Side-chain choices for a minibinder against Bifidobacterium longum ribonuclease 3

A helical protein surface that mixes hydrocarbon side chains with charged ones poses a twofold chemical problem. A binder must fit the nonpolar parts closely enough to displace water, while leaving any charge it covers with a partner or a route to solvent. Here that surface belongs to the RNase III domain of Bifidobacterium longum ribonuclease 3, a member of an enzyme family that cuts double-stranded RNA. All structures and binding outcomes below are computed, not measured.

Target sequence: ANELLEALGTTLSPDLLVQALTHRSFSHEHPGVANYERLEFLGDAVLELVSTETLFTIHPDMTEGQLAKMRAKAVSEDALSAIAKTKLKVGPYILLGHGEAEQGGAEKNSILCDIVESLIGATFLEHG

Starting binder sequence: RRRWRRLFRELPDALREALRDAEDDGRSSRGSRIRLFVLYLLASAAFAAADEDDDEEEFERIFEAFYRAFERYLRR

Computed backbone of the complex, before any changes:
């Protein structure tokens, strides 16, 4: 856990960090455990706002269509999962149910992307 | 290109330094911390995506945009 927080460059309370790393397959097997989906919902909004604001400011001559295309690429599943794998190395920390873990869920780009967004949501709640 | 690889390696330390400096300066606001964090992630993601050789030029432009915004927040 300390290595992940070091890669993130921020601090999170243990409860919030655990929630951000908890896939629904795990919470399904452990009633009462909060999963990352609400944090992901919040984090998606935060990611969208910051990326939009930046592209708007840096590229004042681009049309809305050009900005939207660039933003979609910047926050794509491919881009977010790449950082999850290479910089954050978050896979070993994800809490997965047994079936999902056996299917290689810790390496699935959709889950990795969700986790990046949930960590953003958690960081926003903690420091925001 | 080589300069951008060096900057990418320095991003984690730059983020930590920036957050510490913002707190020391008394300018740590709700918007500043989350923006620095998200910009760090977006710049890192663009760099990693460019390294895959697919759409390299476009991802490099994206990296530059987020890194320059990140630098601006470093100086606030």
């Amino acid at each position: 856990a300390n290595e992940l927080l070091e890669a993130l460059g921020t601090t999170l309370s243990p409860d919030l960090l655990v929630q951000a790393l908890t896939h629904r397959s795990f919470s399904h097997e452990h009633p009462g455990v909060a999963n990352y989906e609400r944090l992901e919902f919040l984090g998606d909004a935060v990611l969208e706002l910051v990326s939009t604001e930046t592209l708007f400011t840096i590229h004042p001559d681009m049309t809305e269509g050009q900005l939207a295309k660039m933003r979609a690429k910047a926050v794509s599943e491919d881009a977010l999962s790449a950082i999850a794998k290479t910089k954050l190395k978050v896979g070993p920390y994800i809490l997965l149910g047994h079936g999902e873990a056996e299917q290689g869920g810790a390496e699935k780009n959709s889950i990795l992307c969700d986790i990046v967004e949930s960590l953003i949501g958690a960081t926003f709640l903690e420091h925001g | 290109r080589r300069r951008w690889r060096r900057l990418f390696r320095e991003l984690p330390d730059a983020l930590r330094e920036a957050l510490r400096d913002a707190e020391d300066d008394g300018r740590s606001s709700r918007g500043s911390r989350i923006r620095l964090f998200v910009l760090y992630l977006l710049a890192s993601a663009a760099f990693a995506a460019a390294d895959e050789d697919d759409d390299e030029e476009e991802f490099e432009r994206i990296f530059e945009a987020f890194y320059r915004a990140f630098e601006r927040y470093l100086r606030r």

The binder has 76 residues and three helices. In the starting model, helix 2 lies across a largely nonpolar patch that includes target Leu8, Val46, Leu47, Val50, Ile83 and Ile120. Helix 3 covers target Thr54, Ile58, Met70, Lys73 and Ala74, and helix 1 reaches the target near Glu6 and Gly9. Substitutions always refer to the binder. Each candidate is made from, and compared with, the working design, meaning the best one so far.

The first candidate, p.Arg35Asn + p.Ser44Asp + p.Ala65Phe, is a poorer predicted binder than the start. Originally, binder Arg35 lies against target Val50 and forms a salt bridge with Glu53, binder Ser44 meets target Ile83 and Lys87, and binder Ala65 touches target Ile58. Asparagine cannot keep the salt bridge, aspartate brings charge near hydrocarbon, and phenylalanine needs far more room than alanine. Any of these could matter, but the model cannot place this binder reliably, so its new contacts are unknown.

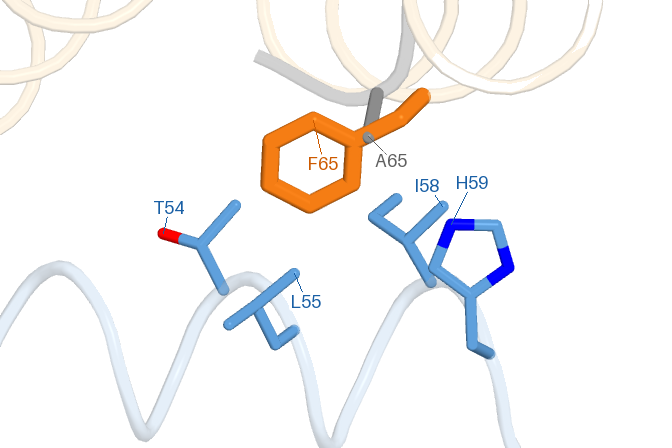
The site of p.Ala65Phe with target Thr54, Leu55, Ile58 and His59; close-ups show the old side chain in gray, the new one in orange and target residues in blue. In every panel, a dashed line is a polar contact in that particular model; the text follows the consensus of the predictions, so the two can differ.

With p.Leu42Ile, predicted affinity is lower. Binder Leu42, on helix 2, rests against target Leu47 and Ser51, while the isoleucine version yields no trustworthy arrangement of the complex. The two residues are isomers, but isoleucine branches closer to the backbone and is less at home in a helix. The inference is that shape matters here as well as hydrophobicity.

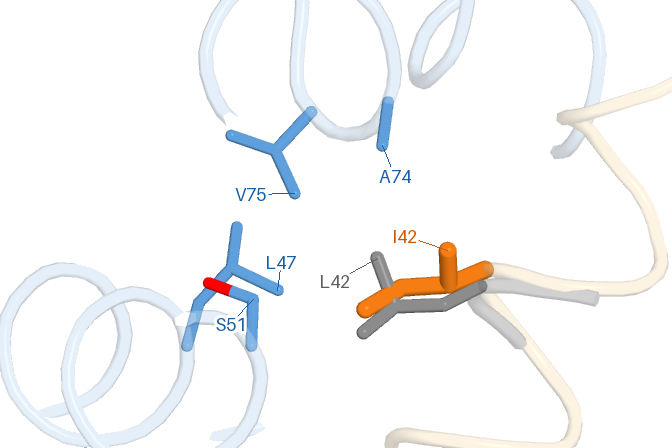
The site of p.Leu42Ile with target Leu47, Ser51, Ala74 and Val75.

The substitution p.Ala49Met ranks far better and enters the working design. Binder Ala49, on helix 2, has no consistent contact with the target, whereas methionine reaches target Asp78 and Ala79. Its long, flexible side chain plausibly covers surface that a methyl group leaves open. Elsewhere, binder Ile34 gains a backbone-to-backbone hydrogen bond with target Gly128, while target Lys73 loses its salt bridge with binder Glu58 and its contact with binder Ile62.

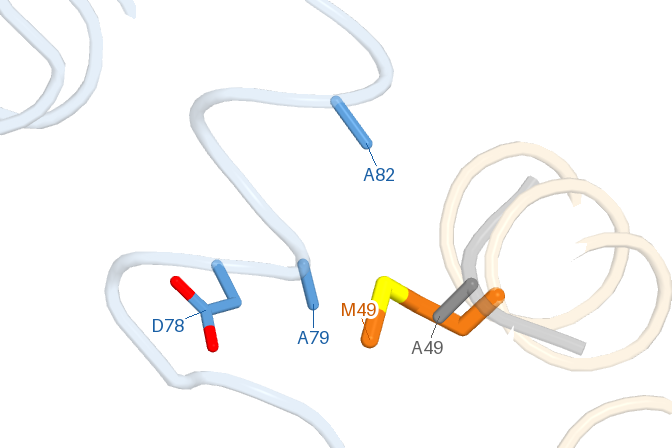
The site of p.Ala49Met with target Asp78, Ala79 and Ala82.

For p.Arg20His + p.Phe37Ala + p.Leu42Ala, the predicted effect is strongly negative. In the working design, binder Arg20 only grazes target Gly9, but binder Phe37 nestles among target Leu8, Thr10, Ile120 and Thr123, and binder Leu42 meets target Leu47 and Ser51. The candidate's placement is too uncertain to describe. Stripping two large nonpolar side chains from helix 2 is the likeliest cause, although their shares cannot be separated.

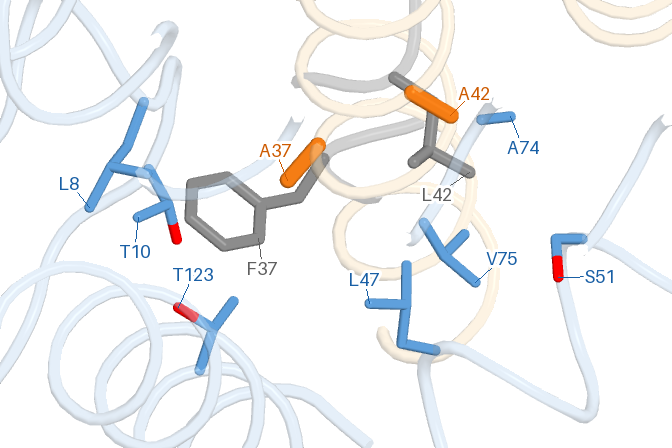
The sites of p.Phe37Ala and p.Leu42Ala with target Leu8, Thr10, Leu47, Ser51, Ala74, Val75 and Thr123.

Next, p.Arg35Tyr is predicted to be deleterious. Tyrosine keeps the contact with target Val50, and it lies against target Glu53 and hydrogen-bonds to it, but the arginine's salt bridge is gone. Helix 1 also changes: binder Phe8 gains contact with target Lys87, binder Asp13 loses its salt bridge to that lysine, and binder Arg16 and Leu19 leave target Ala7 and Gly9. A neutral donor seems an incomplete replacement for a positive charge at position 35, though the distant losses may contribute.

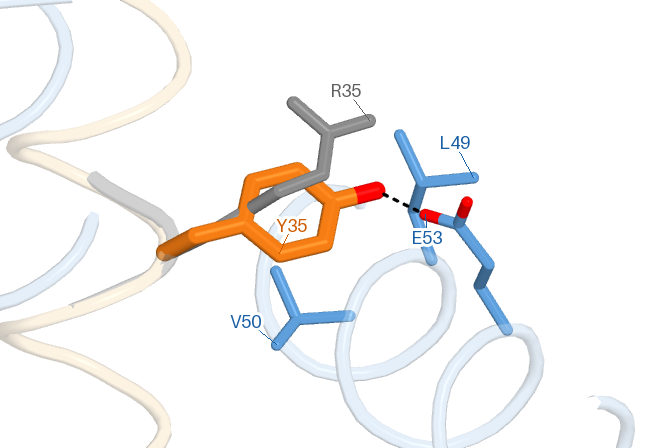
The site of p.Arg35Tyr with target Leu49, Val50 and Glu53.

The combination p.Arg20Ser + p.Arg30Met + p.Asp55Trp ranks far worse. It removes the faint contact of binder Arg20 with target Gly9, replaces binder Arg30 beside target Gly128, and takes away the charge with which binder Asp55, in a loop, pairs with target Lys73. Trading that salt bridge for a bulky ring may be costly, but with no dependable model of the complex, no single substitution can be blamed.

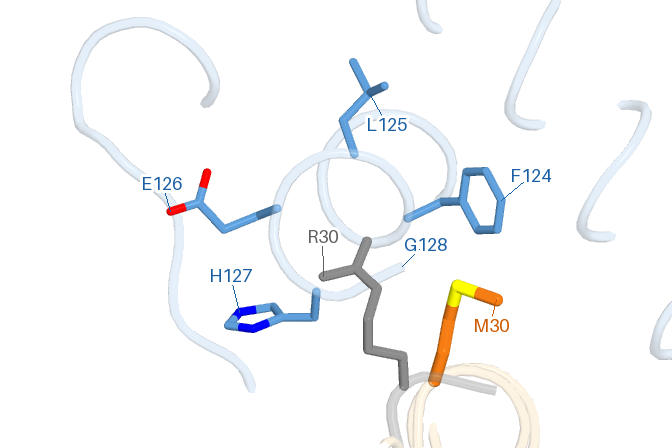
The site of p.Arg30Met with target Phe124, Leu125, Glu126, His127 and Gly128.

With p.Glu23Met, predicted affinity is higher, and the methionine is carried forward. Binder Glu23, on helix 1, both touches and hydrogen-bonds to target Thr10 and His127. Methionine keeps these neighbours without the hydrogen bonds. A carboxylate is expensive to pull out of water, so an uncharged chain of similar length may cover this spot more cheaply. The gain comes even though binder Ile34 loses its backbone bond to target Gly128 and binder Arg16 moves near the like-charged target Lys87.

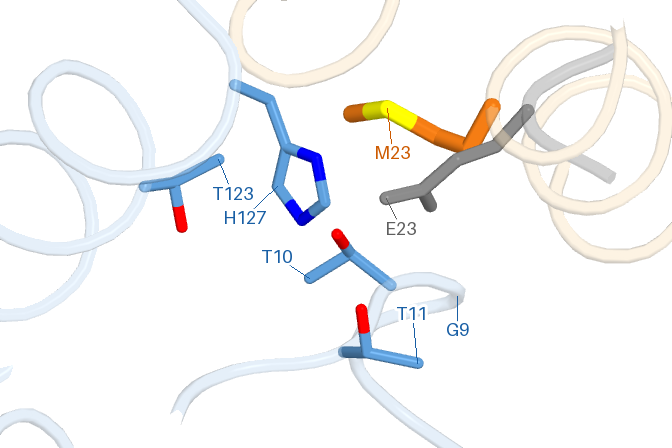
The site of p.Glu23Met with target Gly9, Thr10, Thr11, Thr123 and His127.

The substitution p.Glu58Asp is predicted to be neutral and is not adopted here. Binder Glu58, on helix 3, only brushes target Lys73, while the shorter aspartate forms a salt bridge with it. An exposed ion pair competes with water, and binder Asp55 already offers this lysine a partner, which may explain why the new bridge adds so little.

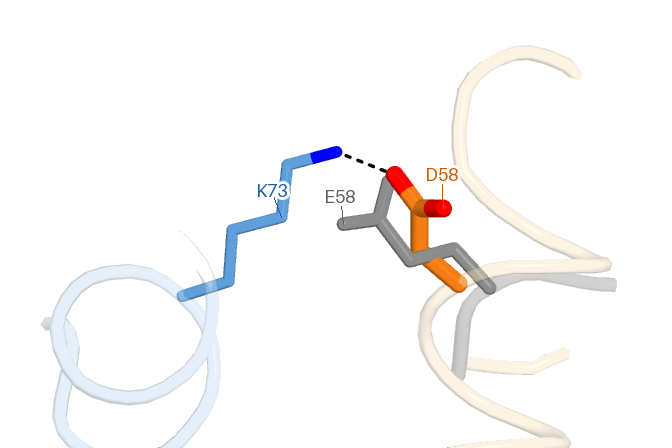
The site of p.Glu58Asp with target Lys73.

The candidate p.Ala45Asp is a much poorer predicted binder. Binder Ala45, on helix 2, fits against target Ala79 and Ile83. Aspartate touches target Ile83 and Lys87 instead, without forming a salt bridge. Binder Asp13 loses its own bridge to target Lys87, and binder Arg30 and Leu42 lose contact with target His127 and Ser51, respectively. A larger, charged group in a snug nonpolar spot probably disturbs the seating of the whole binder.

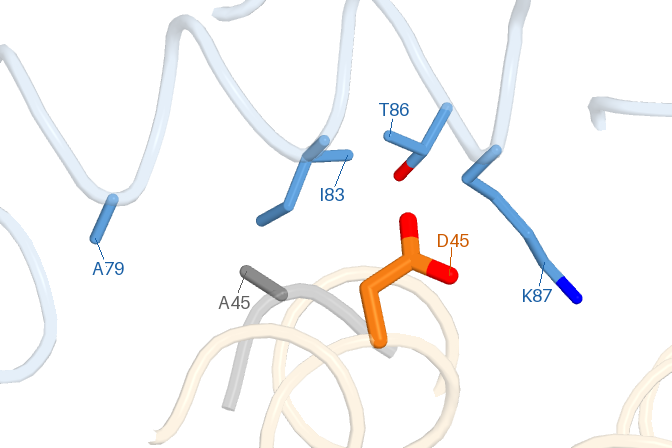
The site of p.Ala45Asp with target Ala79, Ile83, Thr86 and Lys87.

For p.Ile34Leu + p.Leu41Phe + p.Glu52Arg, predicted affinity is much lower. Leucine at binder position 34 keeps target Val46 and Phe124 but gives up Thr123 and Gly128. Phenylalanine at 41 keeps target Leu88 but trades Ile120 for Leu8. Arginine at loop position 52 skims target Asp78, where the glutamate had no lasting contact. Binder Arg33, Val38 and Tyr40 also lose contacts, suggesting that the reshaped nonpolar face of helix 2 fits less well, though neither change on that helix is tested alone.

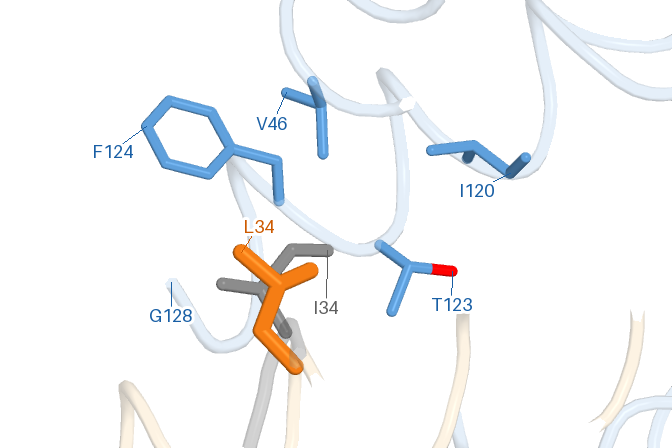
The site of p.Ile34Leu with target Val46, Ile120, Thr123, Phe124 and Gly128.

The combination p.Ala48Glu + p.Glu58Asp + p.Ile62Leu ranks better, and all three substitutions join the working design. On helix 3, binder Ile62 touches target Met70 and Ala74, and leucine extends that reach to Leu55 and Lys73. Binder Asp58 forms a salt bridge with target Lys73 and also meets Met70. Binder Glu48, like the alanine before it, makes only glancing contact around target Ala82 and Thr86, now including Ile83. Elsewhere, binder Val38 gains target Leu47 and binder Phe66 loses target Leu55. Since p.Glu58Asp alone is neutral, the fuller fit of leucine is an appealing explanation, but the credit belongs to the set.

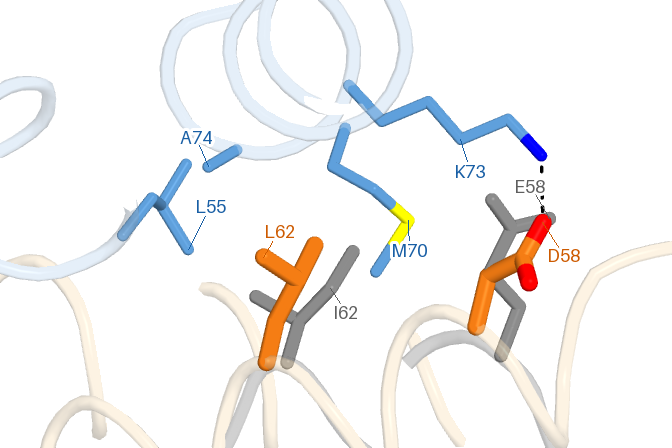
The sites of p.Ile62Leu and p.Glu58Asp with target Leu55, Met70, Lys73 and Ala74.

Next, p.Phe37Lys is predicted to be strongly deleterious. Lysine stays near target Thr10 and Thr123 and picks up Gly9, but abandons Leu8 and Ile120, the aliphatic neighbours of the ring. On helix 1, binder Asp13, Arg16 and Met23 lose interactions too, and new contacts from binder Glu48 and Phe66 do not compensate. Together with the earlier alanine candidate, this suggests that the pocket needs nonpolar bulk, which a thin, charged chain cannot supply.

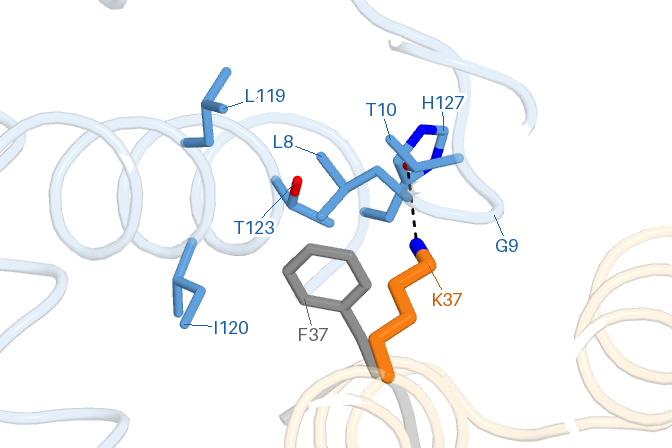
The site of p.Phe37Lys with target Leu8, Gly9, Thr10, Leu119, Ile120, Thr123 and His127.

With p.Asp53Gly, predicted affinity is essentially unchanged, and the working design stands. Neither residue at this binder loop position holds a contact with the target, and the loop appears to tolerate both the lost charge and the added flexibility.

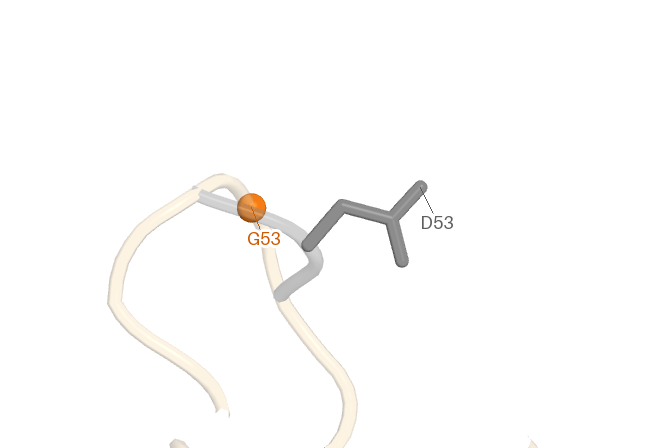
The site of p.Asp53Gly, with no target residue near enough to be drawn.

The substitution p.Phe8Tyr ranks about the same and is set aside. Neither ring at this helix 1 position engages the target consistently, so the added hydroxyl has no evident partner there.

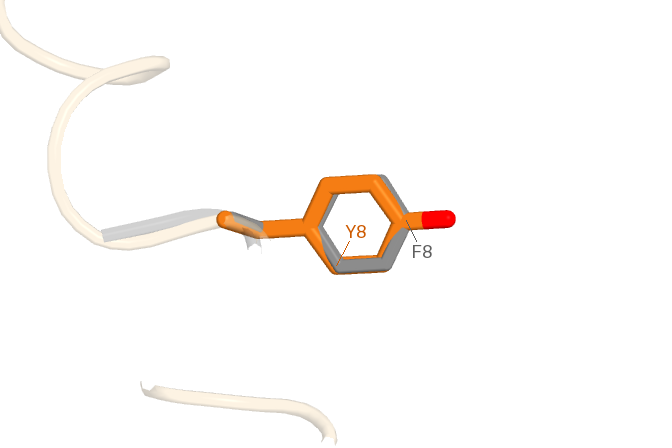
The site of p.Phe8Tyr, with no target residue within drawing range.

For p.Ser44Ala + p.Glu52Arg + p.Arg68Gln, the predicted effect is negligible, and none is kept. Alanine at binder position 44 sits more firmly against target Ile83 than serine does, but binder Leu41 loses that same contact. Binder Arg52 grazes target Ala82, and binder Glu48 settles against target Thr86. Glutamine at 68 touches target Ile58 just as arginine does, suggesting that this contact needs no charge. Small gains and losses may be cancelling.

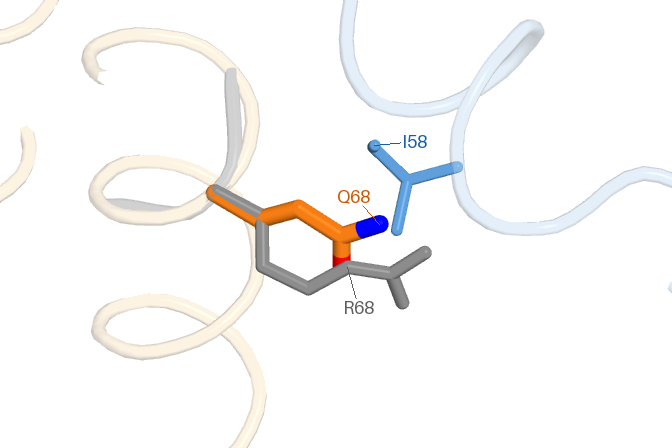
The site of p.Arg68Gln with target Ile58.

On its own, p.Glu52Arg is predicted to be neutral, so glutamate stays. The arginine just reaches target Ala82, whereas the glutamate makes no stable contact. Tolerance of a full charge reversal suggests a solvent-facing position, and it makes the two helix 2 substitutions the likelier cause of the earlier drop with p.Ile34Leu + p.Leu41Phe + p.Glu52Arg.

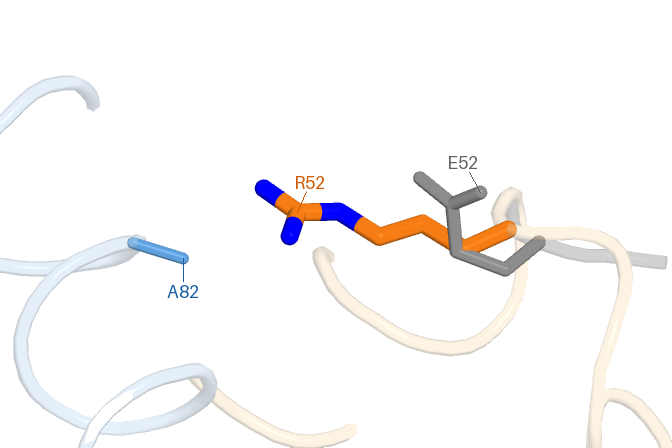
The site of p.Glu52Arg with target Ala82.

The candidate p.Ala69Gly ranks level with the working design and is not retained. Binder Ala69, on helix 3, rests on target Thr54, while glycine only skims Thr54 and Ile58. Binder Phe66 regains contact with target Leu55, which may offset the missing methyl group.

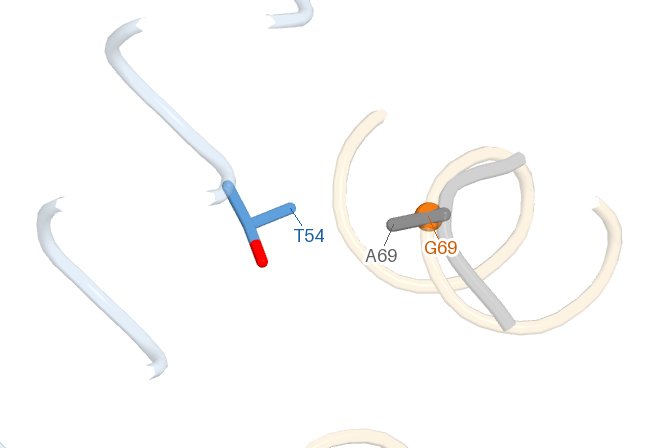
The site of p.Ala69Gly with target Thr54.

The best design overall carries p.Glu23Met + p.Ala48Glu + p.Ala49Met + p.Glu58Asp + p.Ile62Leu. It is a far better predicted binder than the start, and its interface is modelled with confidence.

Final binder sequence: RRRWRRLFRELPDALREALRDAMDDGRSSRGSRIRLFVLYLLASAAFEMADEDDDEEDFERLFEAFYRAFERYLRR

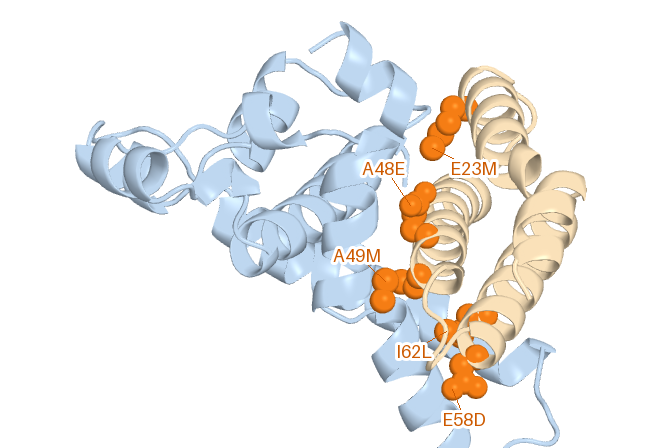
The final complex, with the target in pale blue, the binder in pale orange and side chains that differ from the start as orange spheres.

Against this target, the predictions favor a closely fitted nonpolar face on binder helix 2. Position 37 calls for a large hydrophobic group such as phenylalanine between target Leu8 and Ile120, position 42 for leucine against target Leu47 and Ser51, and position 45 for a small, uncharged residue against target Ala79 and Ile83. Binder Ile34 and Leu41 seem best left alone, although that evidence comes from a combined change.

Around this core, the predictions favor long, uncharged side chains: methionine at 49 over target Asp78 and Ala79, and methionine at 23 against target Thr10 and His127. On helix 3, they favor Leu62 beside target Leu55, Met70 and Ala74, as part of a set with Glu48 and Asp58. Charges fit where they have partners, with binder Arg35 facing target Glu53 and binder Asp55 and Asp58 facing target Lys73, though an extra salt bridge need not raise predicted affinity. Binder positions 8, 52, 53 and 69 tolerate the changes tried but offer no gain. What the predictions disfavor is putting charge into the nonpolar face, shrinking its large side chains, or assuming that one hydrophobic shape can stand in for another.